# Designing a minibinder against a Candida Band 7 protein

The surface covered by the starting binder is formed mainly by helices of the target, a Band 7 domain-containing protein from Candida. It combines nonpolar side chains, including leucine, valine and tryptophan, with polar and charged ones. The binder is a helical protein of 90 residues that meets this surface chiefly through its third helix.

Target sequence: MFARSSLTLRQIQTRYIQRQLSTKPVPQFFQGVSSLPSNKIINFIPQEQQWVIERMGKFNRIAKEGPHFIYPLVEKIRQIHSLKESVLEIPPHNCITSEQDDITIDGVAWLKTTDPYKATYNIDDANFAIGELAQTTMRTEIGNLKFADVIQGRKALNEKIRDVINEAASNWGVECIRYEIKDISKI

Starting binder: DRERERRRAARDQYREAQRIAAEASRNVRFSNPNQGRLVREDLARLQRLIRAYRANPGSLSSSEYSAYATGMVIQIVLLRQQLRQAEAQQ

Predicted complex (target, then binder):
């Protein structure tokens, strides 16, 4: 009877925690390896990776492919970045059209790291930020369109969302190669 | 030294946020009420970030500075796009 119209205490707490602690309900950003390698003295970096190396807690260098000497005790691997394209899924969310239609929409973004320094130091969670930006951009753009226009203008909307994402993502050393709206459903 | 650079970067975003919020607050006319509502909601969100940042000078952790700077970049980009859209529809 009231299951659809009310939020449980747990759902309310989850939304609050997600905003306060940057918890990620969306799939993870698929940029790189799952864990940092052990702290060996000689390391071989694969062709598709770049490693951010810190020395005494400060940025020291970006290590590119090949063998690298990493000094134990004074240097550490801060973060590993993949240069391959990766996929970020944008979860289903609700938008309202200019005619007050409720719709559910989701999407997919193709991303890649272009500047490992910025990706390491300028942002804690690029997936969260890009996901928020994509959702809010879709909400804003759809709010000015009729449902028929959303369906017919899908290609133009994809390009606009990509452009808006890239305006912010350049600050984070990430490039959105493509954005695609997946599903559009009336509620 | 690292904290000084993080504080400087956050302060630069704060200044840009104030500039864009002031621009959006001026006598901008919107061709439809739904567009105006969306702009006011985003402006309110940006202004909340500005006030929260201002209220906590020097007491924020590095991750908190990063979170505020990220949120400001998001809201700056969104509000700028909405203003361009409003201008094009006049």
């Amino acid at each position: 009877m009231f299951a659809r119209s009310s939020l449980t205490l747990r759902q309310i707490q989850t939304r609050y925690i997600q905003r306060q602690l940057s918890t990620k309900p969306v799939p993870q950003f698929f940029q790189g390896v799952s864990s940092l390698p052990s702290n060996k003295i000689i390391n071989f970096i694969p062709q598709e990776q770049q490693w951010v190396i810190e020395r005494m807690g400060k940025f020291n260098r970006i290590a590119k492919e090949g063998p690298h000497f990493i000094y134990p005790l004074v240097e550490k691997i801060r973060q590993i970045h993949s240069l391959k394209e990766s996929v970020l899924e944008i979860p289903p969310h609700n938008c309202i059209t200019s005619e007050q239609d409720d719709i559910t929409i989701d999407g997919v973004a193709w991303l890649k790291t272009t500047d490992p320094y910025k990706a390491t130091y300028n942002i804690d969670d690029a997936n969260f930020a890009i996901g928020e930006l994509a959702q809010t951009t879709m909400r804003t753009e759809i709010g000015n369109l009729k449902f028929a226009d959303v369906i017919q203008g899908r290609k133009a909307l994809n390009e606009k969302i990509r452009d808006v994402i890239n305006e912010a993502a350049s600050n984070w050393g990430v490039e959105c190669i493509r954005y695609e709206i997946k599903d559009i459903s009336k509620i | 030294d690292r904290e000084r650079e993080r504080r400087r970067a956050a302060r630069d975003q704060y200044r840009e946020a104030q500039r864009i919020a002031a621009e959006a607050s001026r006598n901008v006319r919107f061709s439809n009420p739904n567009q105006g509502r969306l702009v006011r909601e985003d402006l309110a969100r940006l202004q909340r970030l500005i006030r929260a940042y201002r209220a906590n000078p020097g007491s924020l952790s590095s991750s908190e500075y990063s979170a505020y700077a990220t949120g400001m970049v998001i809201q700056i980009v969104l509000l700028r796009q909405q203003l361009r859209q409003a201008e094009a529809q006049q």

All structures and changes in binding described here come from computation, not experiment. Each mutant is compared with the reference, the best design up to that point, beginning with the starting binder. Replacements are always in the binder.

## Mutant 1

Binder E41, in helix 2, has no lasting contact with the target, while R80, in helix 3, forms a salt bridge with target E167. What does E41Y+R80N do?

Prediction: The pair is predicted to impair binding, and no reliable bound structure emerges. Uncharged asparagine cannot keep the salt bridge, which is a plausible cause, but the two replacements cannot be judged separately.

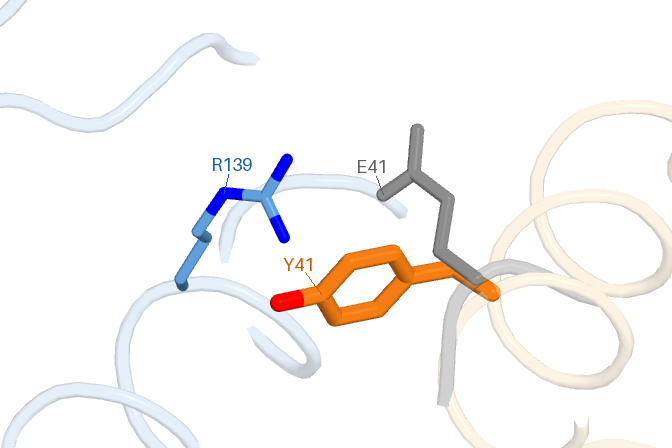
Binder replacement E41Y and target R139, with the old side chain in gray, the new one in orange and the target in blue. Dashes in these pictures mark polar contacts in a single prediction; the text follows the consensus of the predictions, so the two can differ.

## Mutant 2

Binder Q85, late in helix 3, hydrogen-bonds to target E141 and N144. How does Q85H fare?

Prediction: Binding is predicted to stay about the same, so the reference stands. The binder shifts, and histidine only grazes target N144 and K160. The glutamine's hydrogen bonds appear dispensable.

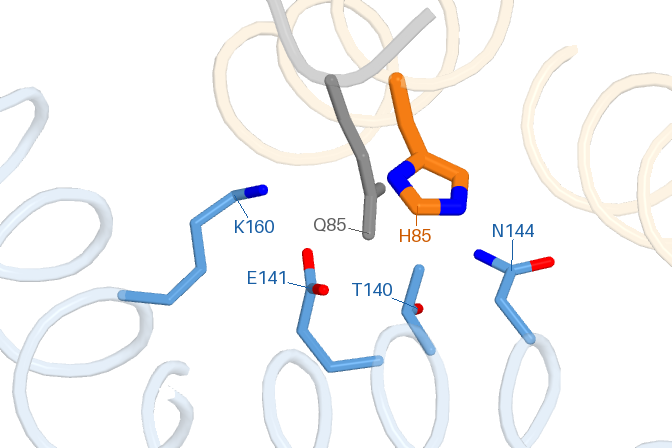
Q85H with target T140, E141, N144 and K160.

## Mutant 3

Binder Q35, in helix 2, brushes target N144, and V73, in helix 3, rests against target A168 and W172. What follows from Q35E+V73F?

Prediction: This mutant is predicted to impair binding, and its placement on the target is uncertain. Phenylalanine may be too large for the valine's site, though the new charge at position 35 could also matter.

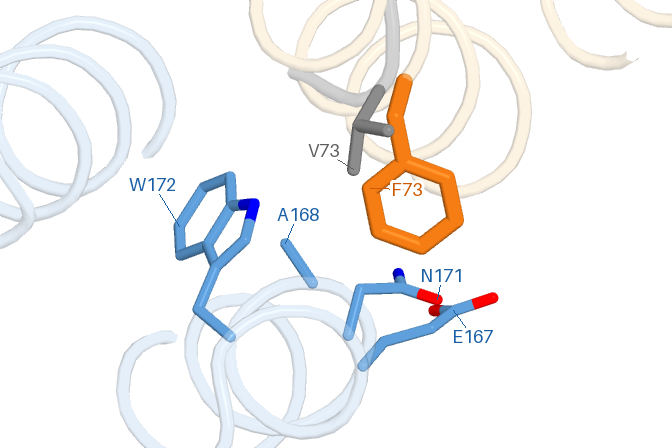
V73F with target E167, A168, N171 and W172.

## Mutant 4

Binder E5, in helix 1, makes no persistent contact with the target. What is the effect of E5H?

Prediction: E5H is predicted to improve binding greatly and becomes the reference. The binder repositions, with histidine lying against target Y117 and Y121 and hydrogen-bonding to target N122. Binder I74 also gains contact with target L133. A ring that can both meet tyrosines and form hydrogen bonds probably gives helix 1 a foothold that glutamate did not.

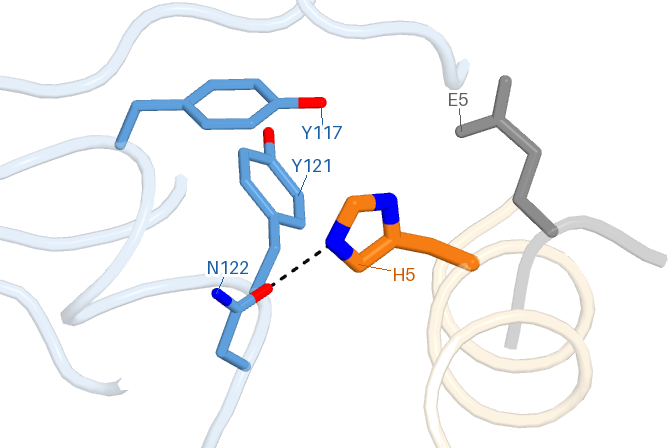
E5H with target Y117, Y121 and N122.

## Mutant 5

In the new reference, binder Q85 hydrogen-bonds to target E141. What happens with Q85R?

Prediction: Little change in binding is predicted, and the reference is kept. Arginine forms a salt bridge with target E141 and leans on N144, but also sits near the positive target K160, so attraction and repulsion may cancel. Contacts gained elsewhere, such as binder R2 with target Y121, bring no clear benefit.

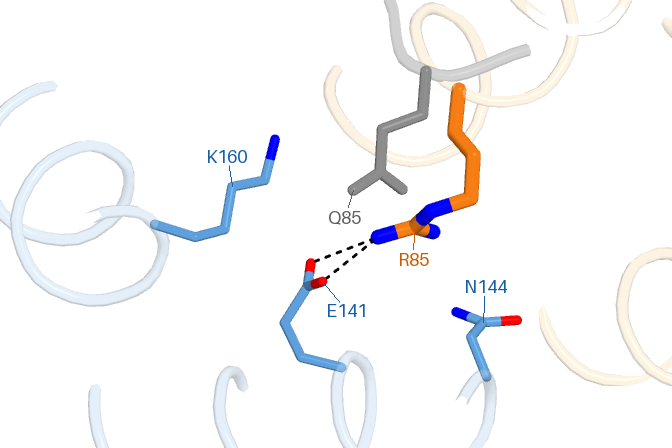
Q85R with target E141, N144 and K160.

## Mutant 6

Binder R84, in helix 3, forms a salt bridge with target E167. How does binding respond to R84G?

Prediction: The replacement is predicted to impair binding severely. Glycine makes no lasting contact, and the binder moves. The lost charge pair is a likely cause, and glycine may also loosen the helix.

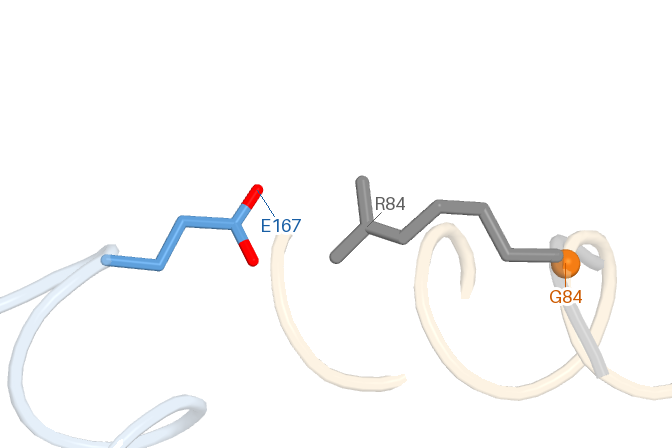
R84G with target E167.

## Mutant 7

Binder A52, in helix 2, sits against target Y16. What does A52V change?

Prediction: Valine here is predicted to impair binding. It meets target L9 instead as the binder shifts, while binder I74 leaves target L133 and binder Q85 gains a hydrogen bond to target N144. The branched side chain may disturb a fit that suits alanine.

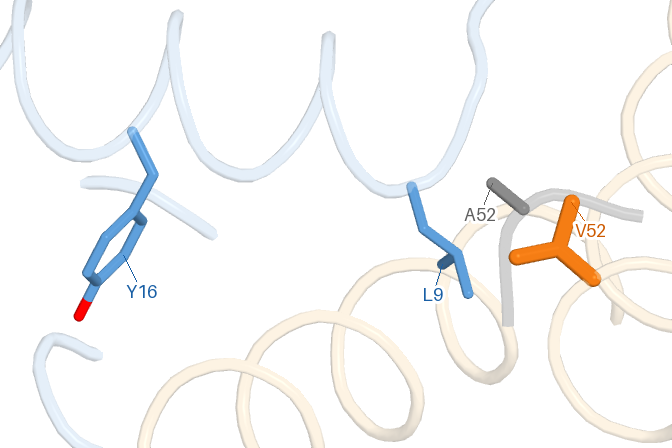
A52V with target L9 and Y16.

## Mutant 8

Binder E64, early in helix 3, hydrogen-bonds to target T14. What comes of E64D?

Prediction: E64D is predicted to impair binding. Aspartate holds no steady contact, and the binder shifts, bringing its V73 against target N171. The charge is unchanged, so the shorter reach is the likely problem.

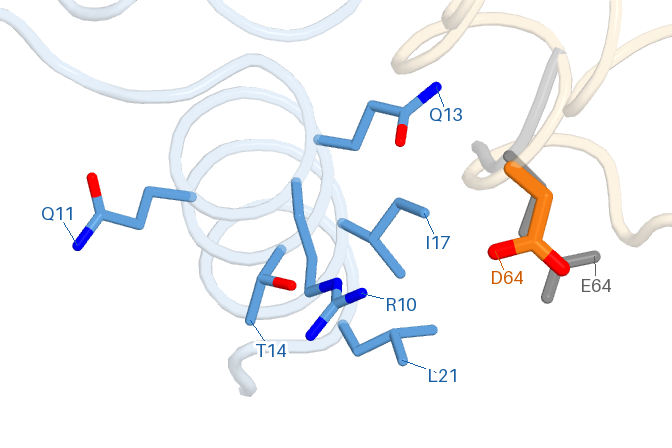
E64D with target R10, Q11, Q13, T14, I17 and L21.

## Mutant 9

Binder R84 pairs with target E167 in the reference. How does R84I compare?

Prediction: Isoleucine is predicted to impair binding sharply, leaving no dependable model of the complex. Since both glycine and a bulky nonpolar residue fare badly here, the arginine's long, positive side chain is probably what matters.

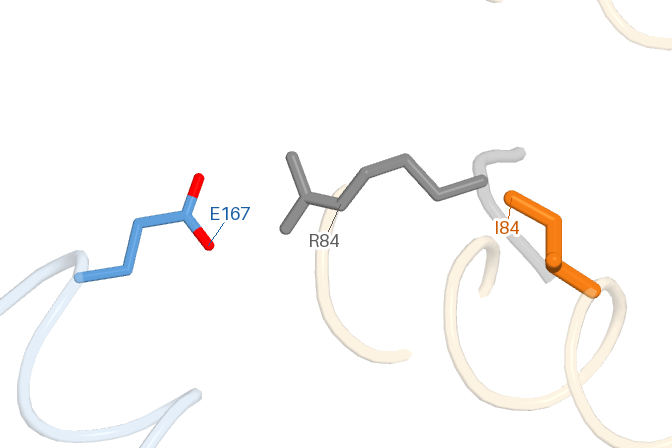
R84I with target E167.

## Mutant 10

In helix 3, binder L78 nestles against target L133, T136 and T137, and binder Q82 against target T140. What results from L78F+Q82R?

Prediction: Together they are predicted to impair binding substantially. Phenylalanine keeps target L133 and T136 but loses T137, and arginine only skims T140. In the shifted complex, binder N34 loses its hydrogen bond to the backbone of target G143, and binder R6 nears the like-charged target R78. Extra bulk may unseat helix 3, but neither replacement can be singled out.

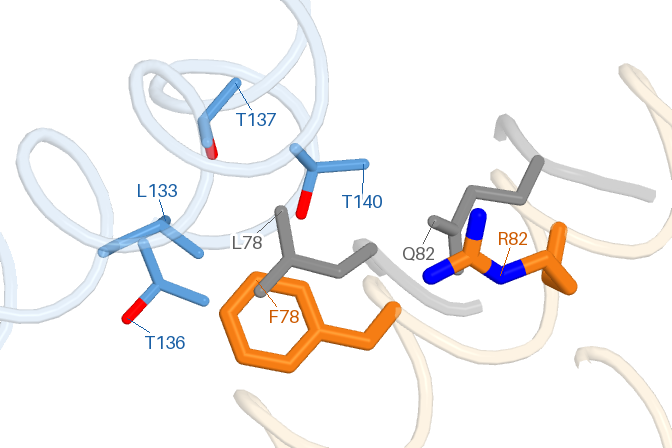
L78F+Q82R with target L133, T136, T137 and T140.

## Mutant 11

Binder T70, in helix 3, lightly touches target I123, A129 and W172. What does T70L do among these nonpolar neighbors?

Prediction: T70L is predicted to impair binding greatly, and no trustworthy bound arrangement is found. Leucine matches the chemistry, but there may be too little room for it.

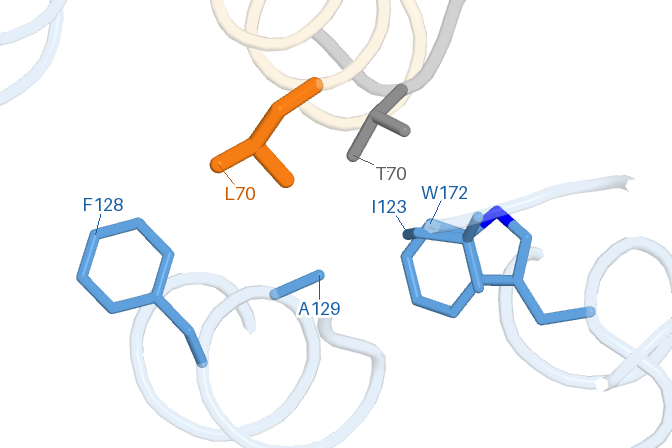
T70L with target I123, F128, A129 and W172.

## Mutant 12

Binder A9, one helical turn from H5, has no regular contact with the target. What is expected of A9Y?

Prediction: Tyrosine is predicted to improve binding, and this mutant becomes the reference. Its ring reaches target N122, probably extending the foothold of helix 1. Other contacts rearrange: binder V73 and I74 gain target N171 and W172, respectively, while binder D1, I74 and L78 lose target K58, L133 and T137.

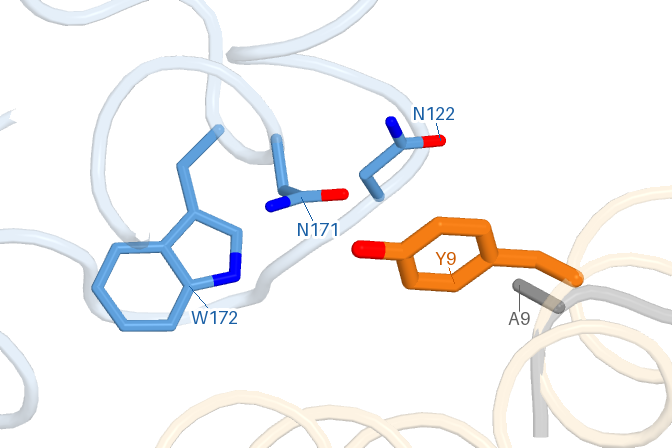
A9Y with target N122, N171 and W172.

## Mutant 13

Binder S66, in helix 3, has only glancing contact with target N122, I123 and D124, and binder Q85 hydrogen-bonds to target E141. How does S66N+Q85R perform?

Prediction: The combination is predicted to improve binding, and both replacements enter the reference. Asparagine hydrogen-bonds to the backbone of target N122 and D124 and fits against I123 and D124. Arginine again pairs with target E141 near K160. As the binder shifts, its Y68 gains target L9, its H5 loses a hydrogen bond to target Y117, and its T70 leaves target I123.

Q85R alone made little difference in an earlier reference, which suggests that the asparagine's backbone bonds contribute. Without a mutant carrying S66N alone, that remains an inference.

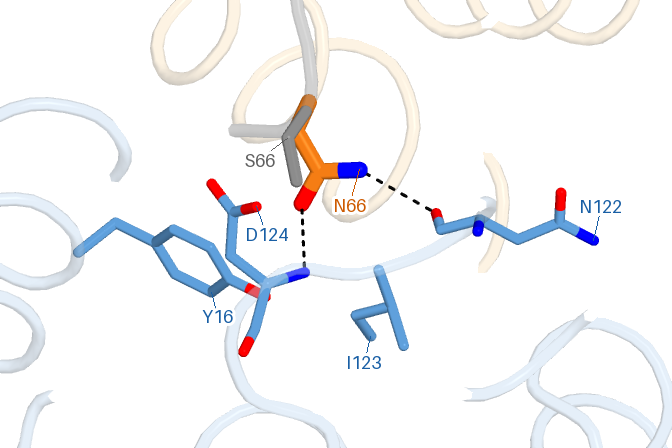
S66N with target Y16, N122, I123 and D124.

## Mutant 14

Binder Q81, in helix 3, hydrogen-bonds to target K160 and E167 and lies against V164. What does Q81V mean for binding?

Prediction: Binding is predicted to be essentially unchanged, and glutamine stays. Valine gives up the hydrogen bonds but keeps the contact with target V164. Those bonds may be worth little more than bonds to water.

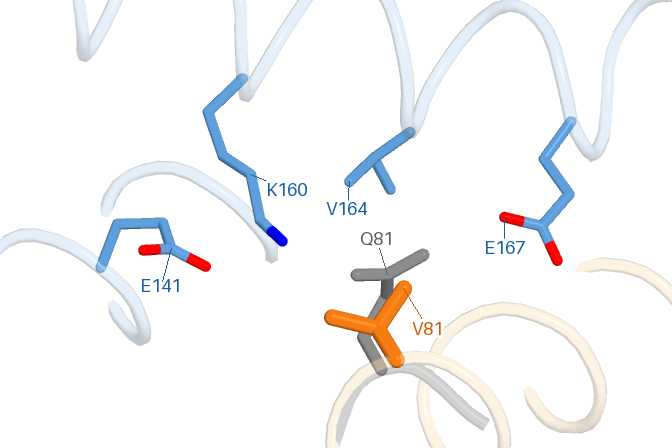
Q81V with target E141, K160, V164 and E167.

## Mutant 15

Binder E3, in helix 1, has no stable contact with the target, and N34, in helix 2, just reaches target N144. What does E3R+N34L bring?

Prediction: The pair is predicted to leave binding much as it is and is not carried forward. Neither new side chain engages the target, which probably explains the result. Binder R85 is no longer close to target K160, with no evident gain.

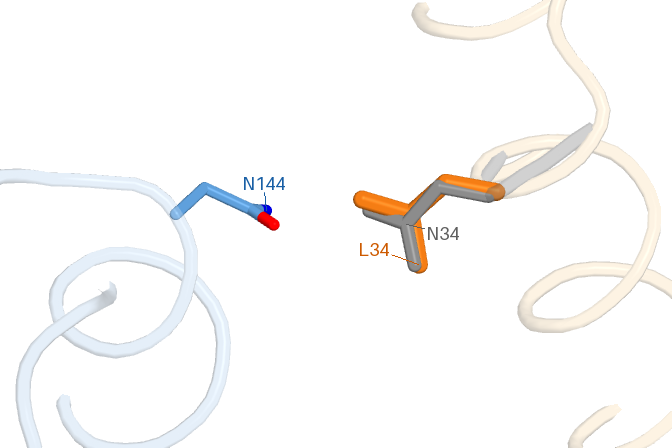
N34L with target N144.

## Mutant 16

Binder N34 still grazes target N144 in the reference. What does N34L do alone?

Prediction: No appreciable change in binding is predicted, so the reference remains. Leucine finds no lasting partner, suggesting that this position now contributes little. The result also argues against opposing effects having canceled in the previous mutant.

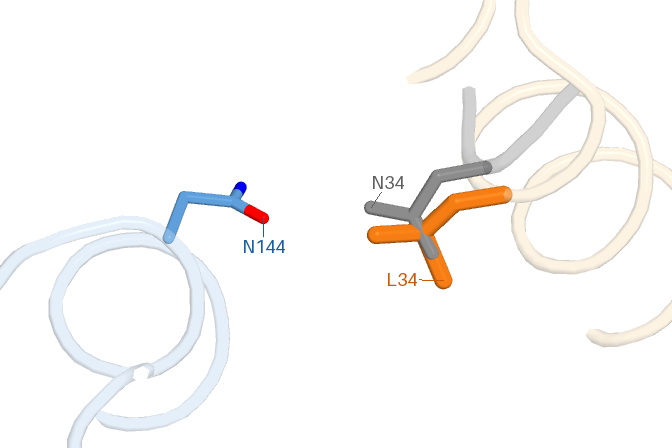
N34L alone, with target N144.

## What this target wants from a binder

The best design is mutant 13, which carries E5H+A9Y+S66N+Q85R. Its interface is modelled with confidence, and it is predicted to bind far better than the starting binder.

Final binder: DRERHRRRYARDQYREAQRIAAEASRNVRFSNPNQGRLVREDLARLQRLIRAYRANPGSLSSSEYNAYATGMVIQIVLLRQQLRRAEAQQ

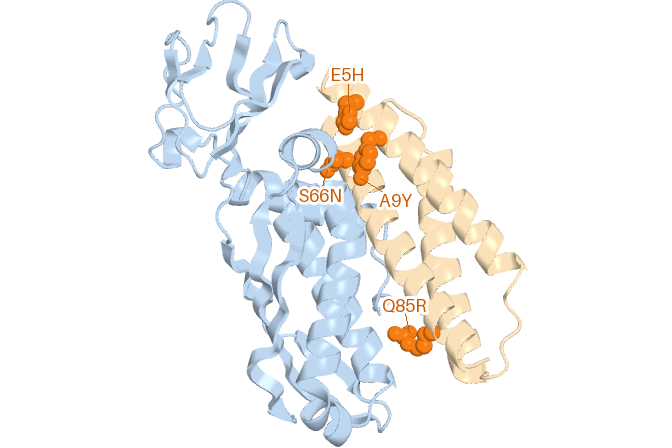
The final complex, with the target in pale blue, the binder in pale orange and side chains that differ from the start as orange spheres.

The predictions favor a binder that engages the target from Y117 to D124. Histidine at binder position 5 meets the tyrosines there and hydrogen-bonds to target N122, while tyrosine at position 9 adds a ring against the same residue. Asparagine at binder position 66, favored together with Q85R, bonds to the target backbone, and binder R6 pairs with target D124.

Along helix 3, the predictions favor keeping the modest nonpolar side chains of binder V73, I74, V77 and L78, which cover target A129, L133, A168 and W172. Target E167 appears to want positive partners: arginine at binder position 84, and probably at 80. Binder position 64 does better with glutamate than aspartate, and position 52 with alanine than valine. Binder positions 34, 81 and 85 tolerate the alternatives tried.

The changes to avoid, according to these predictions, are removing binder R84 and enlarging T70 to leucine. Phenylalanine at binder position 73 or 78 is also suspect, although each appears only alongside another replacement.